# Fitting a minibinder to a HEAT repeat surface

This site on a HEAT repeat protein from Zetaproteobacteria poses a mixed chemical problem. Its helices display nonpolar side chains beside acidic and basic ones, so a binder has to cover greasy surface while leaving nearby charges with either water or a partner.

The target sequence is: MVEEFANDEERTLFLLETLLNKNESLQLRDSAATYLGHHDSDKALKSLIECACNDHEDARLLTACGDAIAEIWDRNKNFDIDVVLAQVAIPAQLEIRGWINSK

The starting minibinder, 92 residues long, is: MSEILKEFERLRKFMKEFYEELKEDLSEEKIEEYMKEAVEFVKLLEEIASDIIDEVSPEAFAIHAIRYLIRNVKDEDDLYYIRKAYDRVFRR

Predicted structure:
Amino acid sequence: MVEEFANDEERTLFLLETLLNKNESLQLRDSAATYLGHHDSDKALKSLIECACNDHEDARLLTACGDAIAEIWDRNKNFDIDVVLAQVAIPAQLEIRGWINSK
Amino acid sequence: MSEILKEFERLRKFMKEFYEELKEDLSEEKIEEYMKEAVEFVKLLEEIASDIIDEVSPEAFAIHAIRYLIRNVKDEDDLYYIRKAYDRVFRR
């Protein structure tokens, strides 16, 4: 759940902290990944990809990261999605491929 | 049990749990419509991702199907209930 923040940078940092906190509930980490996908932050994109590459993460979080990466890519098209697809865990890969092919 | 649930095959258990959660808040007519949309997406994934689909667990596959609904549902009240059901089925 995203709280009210003074500015976009503070919100992004909170969401990144939540995303990367392995002790945080899966529901909150999923939400953090989802909200990070709504905005164009290079730091957010890098963290989403790092998380999506970690095969040890729960499939729910990996899918949420894939969803967010695909959404950012679709808005900007400013990175090579095939490079990302080659390195992310299978649930993130499937989500990105599904996203791209279902528009 | 709704006949549409049979279309989900190996992810049927999770889609059934999701269907049952939605019944608390949505009409069965609306739920059937959303399930049809999810089935079509599941079929798409099986077609486009045949190289990896067997490595995806039934639980993960259901998550993909439900997140497709979350992305595409326009009705804000329906979306709220779909997200609520999603959280309940996959809580941990």

Every structure and outcome here comes from prediction, with no measured affinity behind it.

At the start, the binder's helix 3 and the following loop lie along target Ile90, Leu94 and Arg97. Helix 4 faces target Asp67 and Glu95, and helix 5 reaches target Gln27 and Arg60. All swaps are in the binder, and each variant is built on and compared with the reference, the best design so far.

## Helix 4 and its flanking helices

The first variant changes arginine 71 to glutamine, tyrosine 86 to isoleucine and arginine 91 to lysine. Arg71 forms salt bridges with target Asp67 and Glu95 and rests on Trp99. Binder Tyr86 hydrogen-bonds to target Asp30 and Arg60, and binder Arg91 grazes the latter. Computed binding goes down sharply. No reliable pose emerges; losing the arginine's salt bridges may matter, but the swaps cannot be separated.

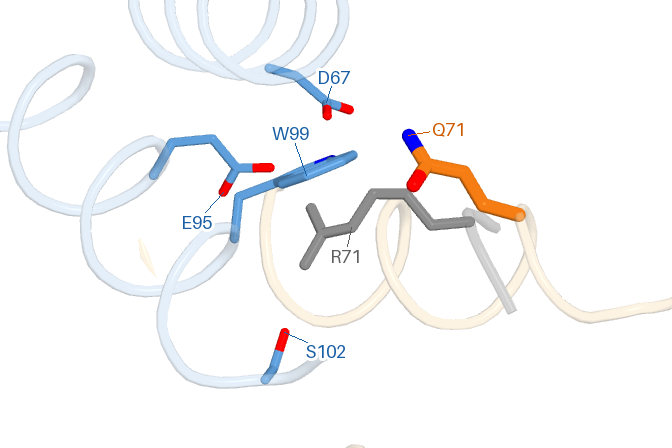
Arginine 71 (gray) to glutamine (orange) is overlaid on the reference pose, with target Asp67, Glu95 and Trp99 in blue. In every panel, a dashed line is a polar contact in that particular model; the text goes by what most predictions agree on, which may be fewer bonds.

Next come phenylalanine 41 to histidine, histidine 64 to valine and arginine 91 to glycine. Phe41 touches target Gly98 and Ser102, while binder Arg91 skims target Arg60. Binder His64 contacts target Thr63, Pro91 and Leu94 and hydrogen-bonds to Glu95. The calculation favors this variant, which becomes the reference.

His41 keeps target Gly98, and Val64 sits against target Leu94 and Glu95. Binder Ala60, Phe61 and Ile63 gain contacts with target Pro91, Leu94 and Ala59, respectively, although some hydrogen bonds disappear. The smaller valine may let helix 4 settle closer, but no swap can be credited alone.

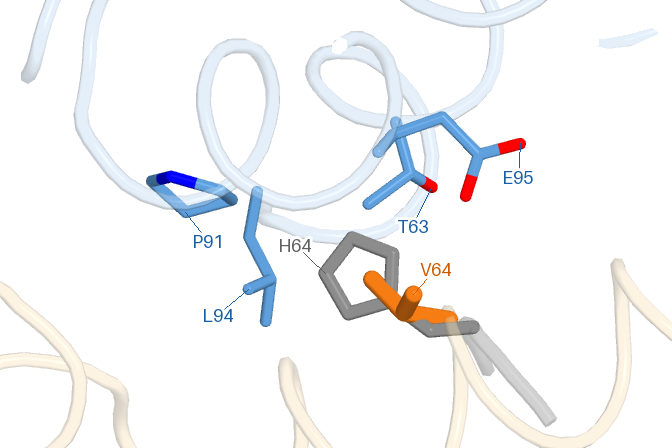
Histidine 64 to valine is shown with target Thr63, Pro91, Leu94 and Glu95.

Another variant combines alanine 60 to glutamate, phenylalanine 61 to methionine and phenylalanine 90 to tyrosine. The old residues meet target Pro91, Leu94 and, through a backbone hydrogen bond, Arg60, respectively. The modelled interaction gets weaker. Those contacts survive, but binder Val64 loses target Glu95. A charge placed against proline's nonpolar ring is one possible cost.

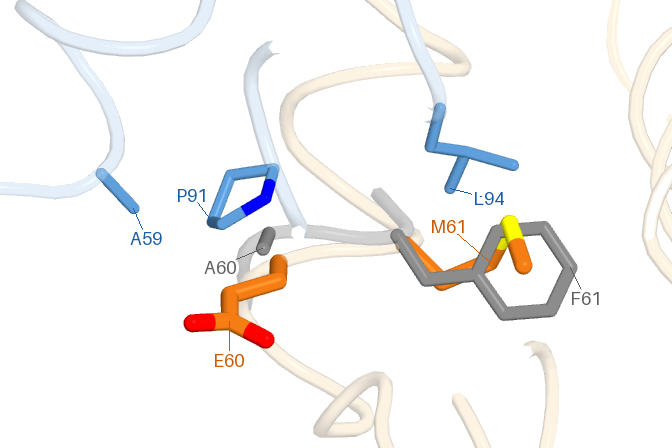
Alanine 60 to glutamate and phenylalanine 61 to methionine appear beside target Ala59, Pro91 and Leu94.

## Around target Leu94

Valine 56 to alanine shortens a loop residue lying against target Ile90 and Leu94. This swap is strongly disfavored by the calculation. The binder can no longer be placed with confidence, which suggests that valine's methyl groups provide important cover for this nonpolar patch.

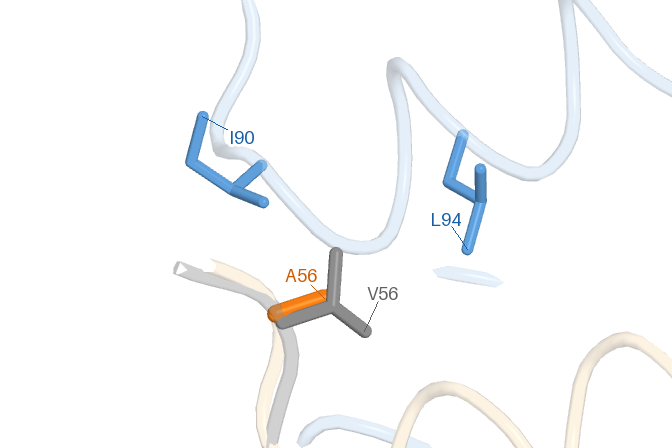
Valine 56 to alanine is overlaid on the reference pose near target Ile90 and Leu94.

Alanine 49 to leucine enlarges a helix 3 residue that only brushes target Leu94 and Arg97. It is expected to reduce affinity greatly. Leu49 reaches target Arg97, but binder Ile48 loses its backbone hydrogen bond to that arginine, and binder Leu44 leaves target Asn101 and Ser102. The extra bulk probably wedges the helices apart.

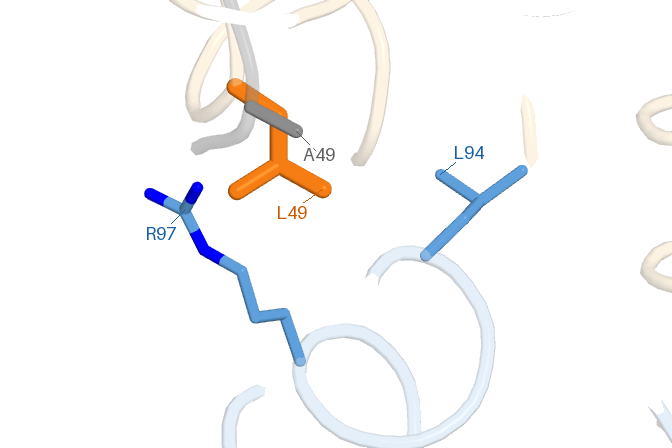
Alanine 49 to leucine is shown with target Leu94 and Arg97.

Valine 64 to isoleucine adds one carbon where the binder meets target Leu94 and Glu95. Computed binding drops steeply. Ile64 keeps target Leu94 but trades Glu95 for Thr63, and binder Leu44 loses target Ser102. Since both side chains are nonpolar and branched, size is the likely difficulty.

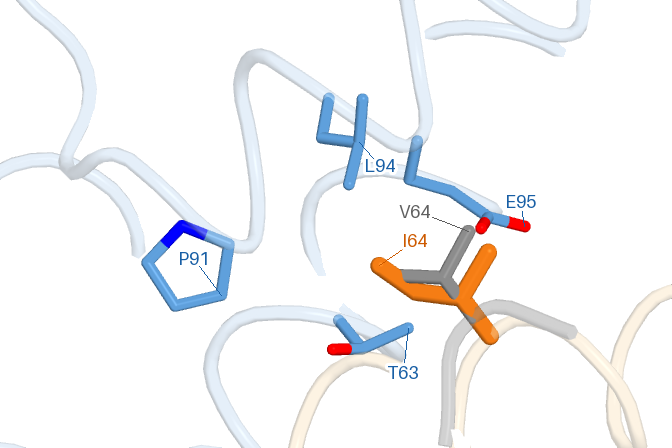
Valine 64 to isoleucine appears among target Thr63, Pro91, Leu94 and Glu95.

## The charged side chains and their neighbors

Arginine 71 to tyrosine comes with phenylalanine 90 to glutamine and glycine 91 to tryptophan. Arg71 pairs with target Asp67 and Glu95; binder Phe90 has a backbone hydrogen bond to target Arg60, which Gly91 scarcely reaches. The modelled interaction gets much weaker. Tyr71 touches target Asp67 and Trp99 without salt bridges, Gln90 leans on target Arg60, and Trp91 finds target Gln27. Lost charge at position 71 is again plausible, though never tested alone.

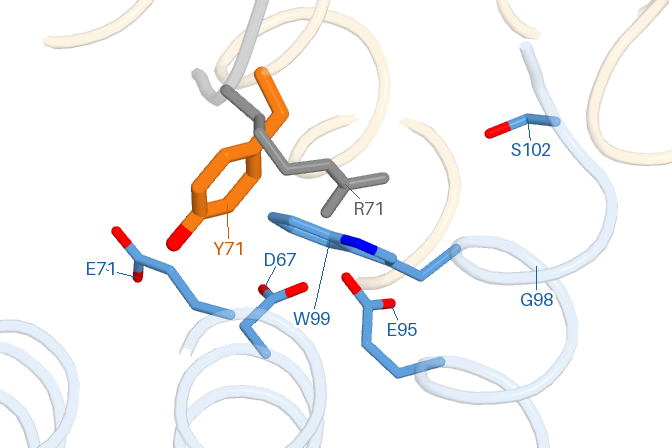
Arginine 71 to tyrosine is shown with target Asp67, Glu95 and Trp99.

The next variant changes isoleucine 48 to leucine, alanine 49 to tyrosine and tyrosine 86 to aspartate. Ile48 contacts target Arg97 and Asn101, Ala49 skims target Leu94 and Arg97, and Tyr86 rests on target Arg60. The calculation strongly disfavors the combination. Tyr49 meets target Arg97 and hydrogen-bonds to Asn101, but binder Leu48 and Asp51 lose that arginine, and binder Asp86 has no stable partner. The gains apparently cannot repay the losses.

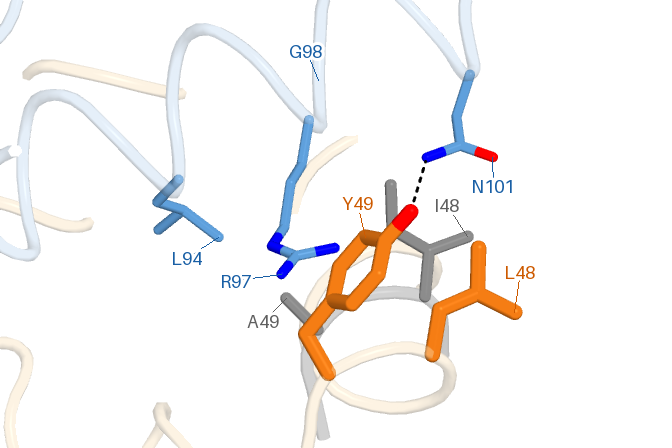
Isoleucine 48 to leucine and alanine 49 to tyrosine appear beside target Leu94, Arg97 and Asn101.

Isoleucine 63 to lysine alters a residue nestled against target Ala59, Arg60 and Thr63. Computed binding goes far down, with no dependable pose. Lysine probably both spoils the nonpolar fit and brings a positive charge too near target Arg60.

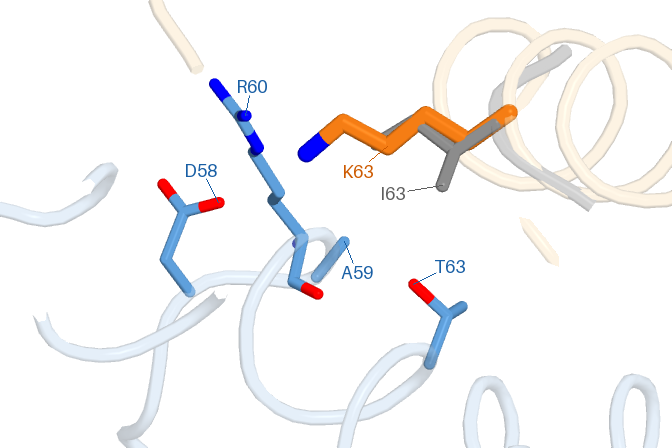
Isoleucine 63 to lysine is overlaid on the reference pose near target Ala59, Arg60 and Thr63.

## The loop and the adjoining helices

Glutamate 55 to lysine reverses a loop charge that lightly touches target Ile90. This swap is expected to enhance affinity, and it is carried forward in the new reference. Lys55 remains just as peripheral, while distant binder Asp87 gains contact with target Gln27. The local contacts do not explain the result, although a positive charge may suit a target that is acidic overall.

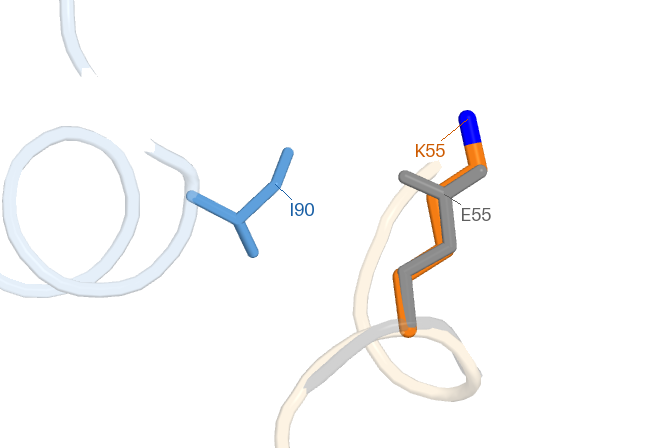
Glutamate 55 to lysine is shown beside target Ile90.

Isoleucine 48 to glutamine, isoleucine 63 to lysine and valine 64 to arginine are tried together. On the target, the first position contacts Arg97 and Asn101, the second Ala59, Arg60 and Thr63, and the third Leu94 and Glu95. The modelled interaction weakens greatly, leaving no trustworthy arrangement. Burying polar groups is presumably costly, but Lys63 was already strongly disfavored alone, so this says little about the others.

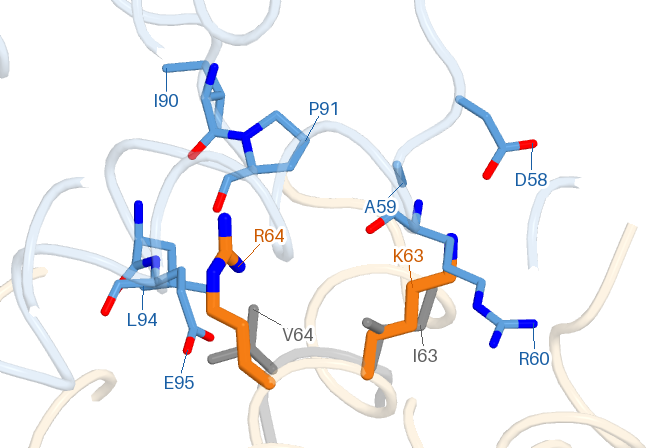
Valine 64 to arginine and isoleucine 63 to lysine are overlaid on the reference pose near target Arg60, Leu94 and Glu95.

Isoleucine 52 to glutamate changes a loop residue covering target Ile90, Gln93 and Leu94. Computed binding falls sharply. Glu52 makes only glancing contacts, and binder Arg67 loses its salt bridge to target Glu95. A carboxylate likely prefers water to this largely nonpolar surface.

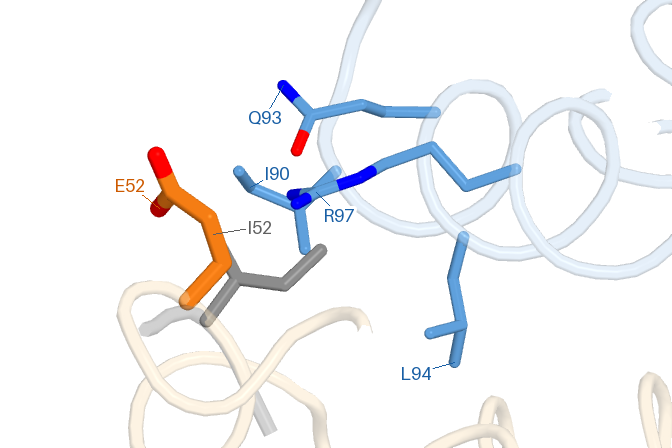
Isoleucine 52 to glutamate appears with target Ile90, Gln93, Leu94 and Arg97.

Valine 56 to leucine lengthens the side chain facing target Ile90 and Leu94. The calculation disfavors it heavily. Leu56 additionally reaches target Pro91, but binder Ala60 loses that proline and binder Val64 loses target Glu95. With alanine also disfavored, this space seems matched to valine's size and shape.

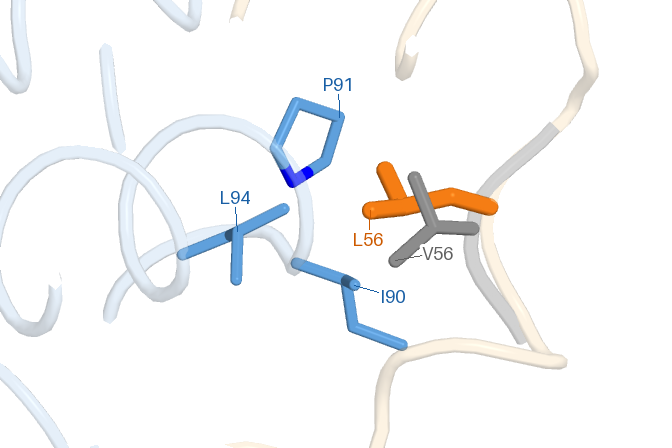
Valine 56 to leucine is shown with target Ile90, Pro91 and Leu94.

## Helix 5 beside target Asp30 and Arg60

Phenylalanine 90 to glutamate replaces a ring that, in this reference, only grazes target Arg60. A large loss of affinity is expected. Glu90 contacts target Leu26, Asp30 and Arg60, while binder Tyr86 loses that arginine. Repulsion from target Asp30 may contribute.

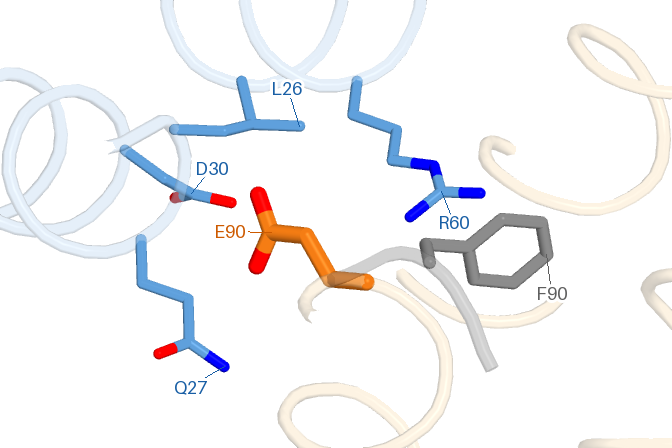
Phenylalanine 90 to glutamate appears beside target Leu26, Asp30 and Arg60.

Phenylalanine 90 to lysine puts the opposite charge at the same light contact with target Arg60. The modelled interaction gets far weaker. Lys90 forms a salt bridge with target Asp30, but binder Asp87 loses its own with target Arg60. Since both charges are disfavored, the ring may help support the binder's own structure.

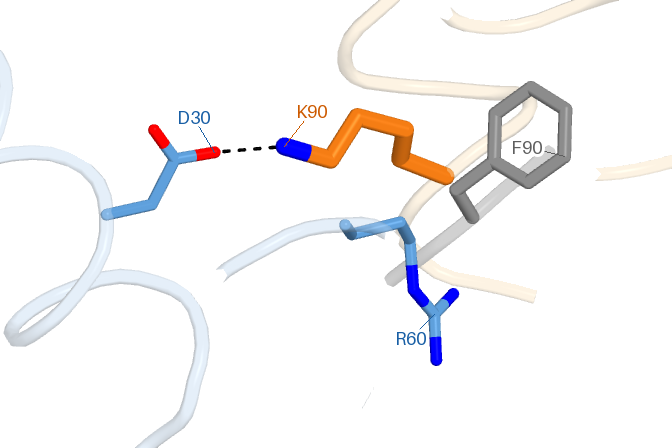
Phenylalanine 90 to lysine is shown with target Asp30 and Arg60.

## Helix 3 beside target Arg97

Alanine 49 to leucine returns, now alongside Lys55, with the alanine still just brushing target Leu94 and Arg97. Computed binding goes down steeply. Leu49 again meets target Arg97 as binder Ile48 loses its backbone hydrogen bond, and binder His41 parts from target Gly98. The repetition supports crowding as the cause.

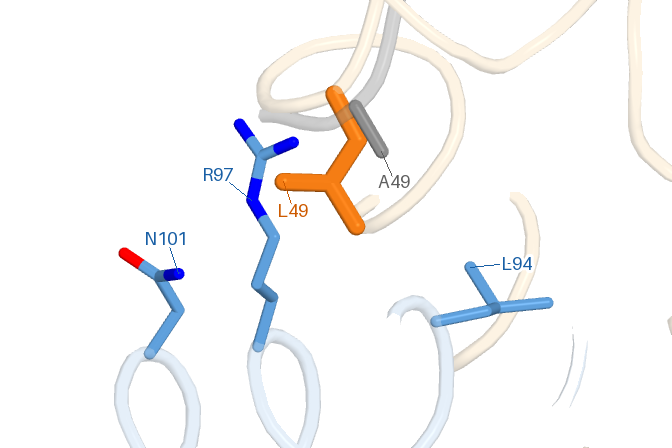
Alanine 49 to leucine appears with target Leu94, Arg97 and Asn101.

Isoleucine 48 to phenylalanine changes a residue that lies on target Arg97 and Asn101, with a backbone hydrogen bond to the former. The variant is disfavored by the calculation. Phe48 keeps these contacts, but binder Leu44 loses target Ser102, perhaps because the ring nudges helix 3. A salt bridge gained between binder Arg92 and target Asp58 apparently does not compensate.

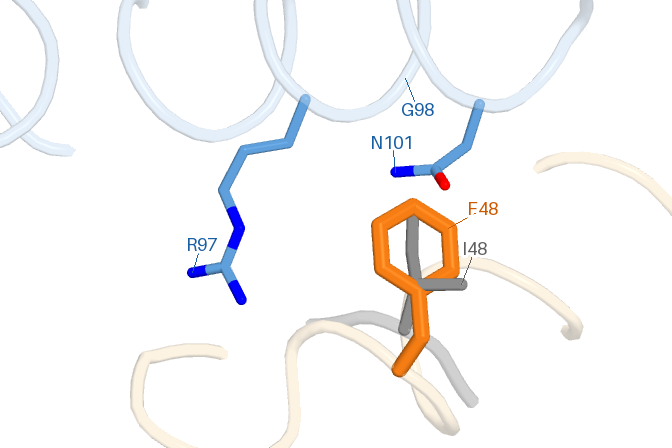
Isoleucine 48 to phenylalanine is shown with target Arg97, Gly98 and Asn101.

## The whole interface

The best design carries phenylalanine 41 to histidine, glutamate 55 to lysine, histidine 64 to valine and arginine 91 to glycine. Its computed binding is far stronger than the starting design's, and its interface is predicted with confidence.

Its sequence is: MSEILKEFERLRKFMKEFYEELKEDLSEEKIEEYMKEAVEHVKLLEEIASDIIDKVSPEAFAIVAIRYLIRNVKDEDDLYYIRKAYDRVFGR

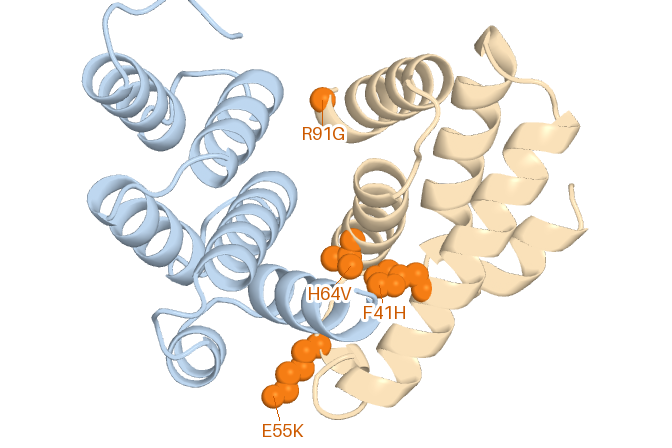
The final complex shows the target in pale blue and the binder in pale orange, with side chains that differ from the start as orange spheres.

The predictions favor closely fitted nonpolar cover for target Ile90, Pro91 and Leu94, supplied by binder Leu45, Ile52, Ile53, Val56, Ala60 and Val64. Single swaps support isoleucine at 52 and valine at 56 and 64, along with binder Ile63 beside target Arg60. Against target Arg97, they favor binder Ile48 next to a small Ala49.

Around this core, the favored design pairs binder Arg67 and Arg71 with target Asp67 and Glu95, binder Asp51 with target Arg97, and binder Tyr86 and Asp87 with target Arg60, though none of these is tested alone. Lysine is preferred to glutamate at binder position 55.

The calculations argue against charges replacing binder Ile52, Ile63 or Phe90, extra bulk at 48, 49 or 64, and either shrinking or enlarging Val56. On this surface, they favor preserving the fit of the helices over adding a local contact that disturbs it.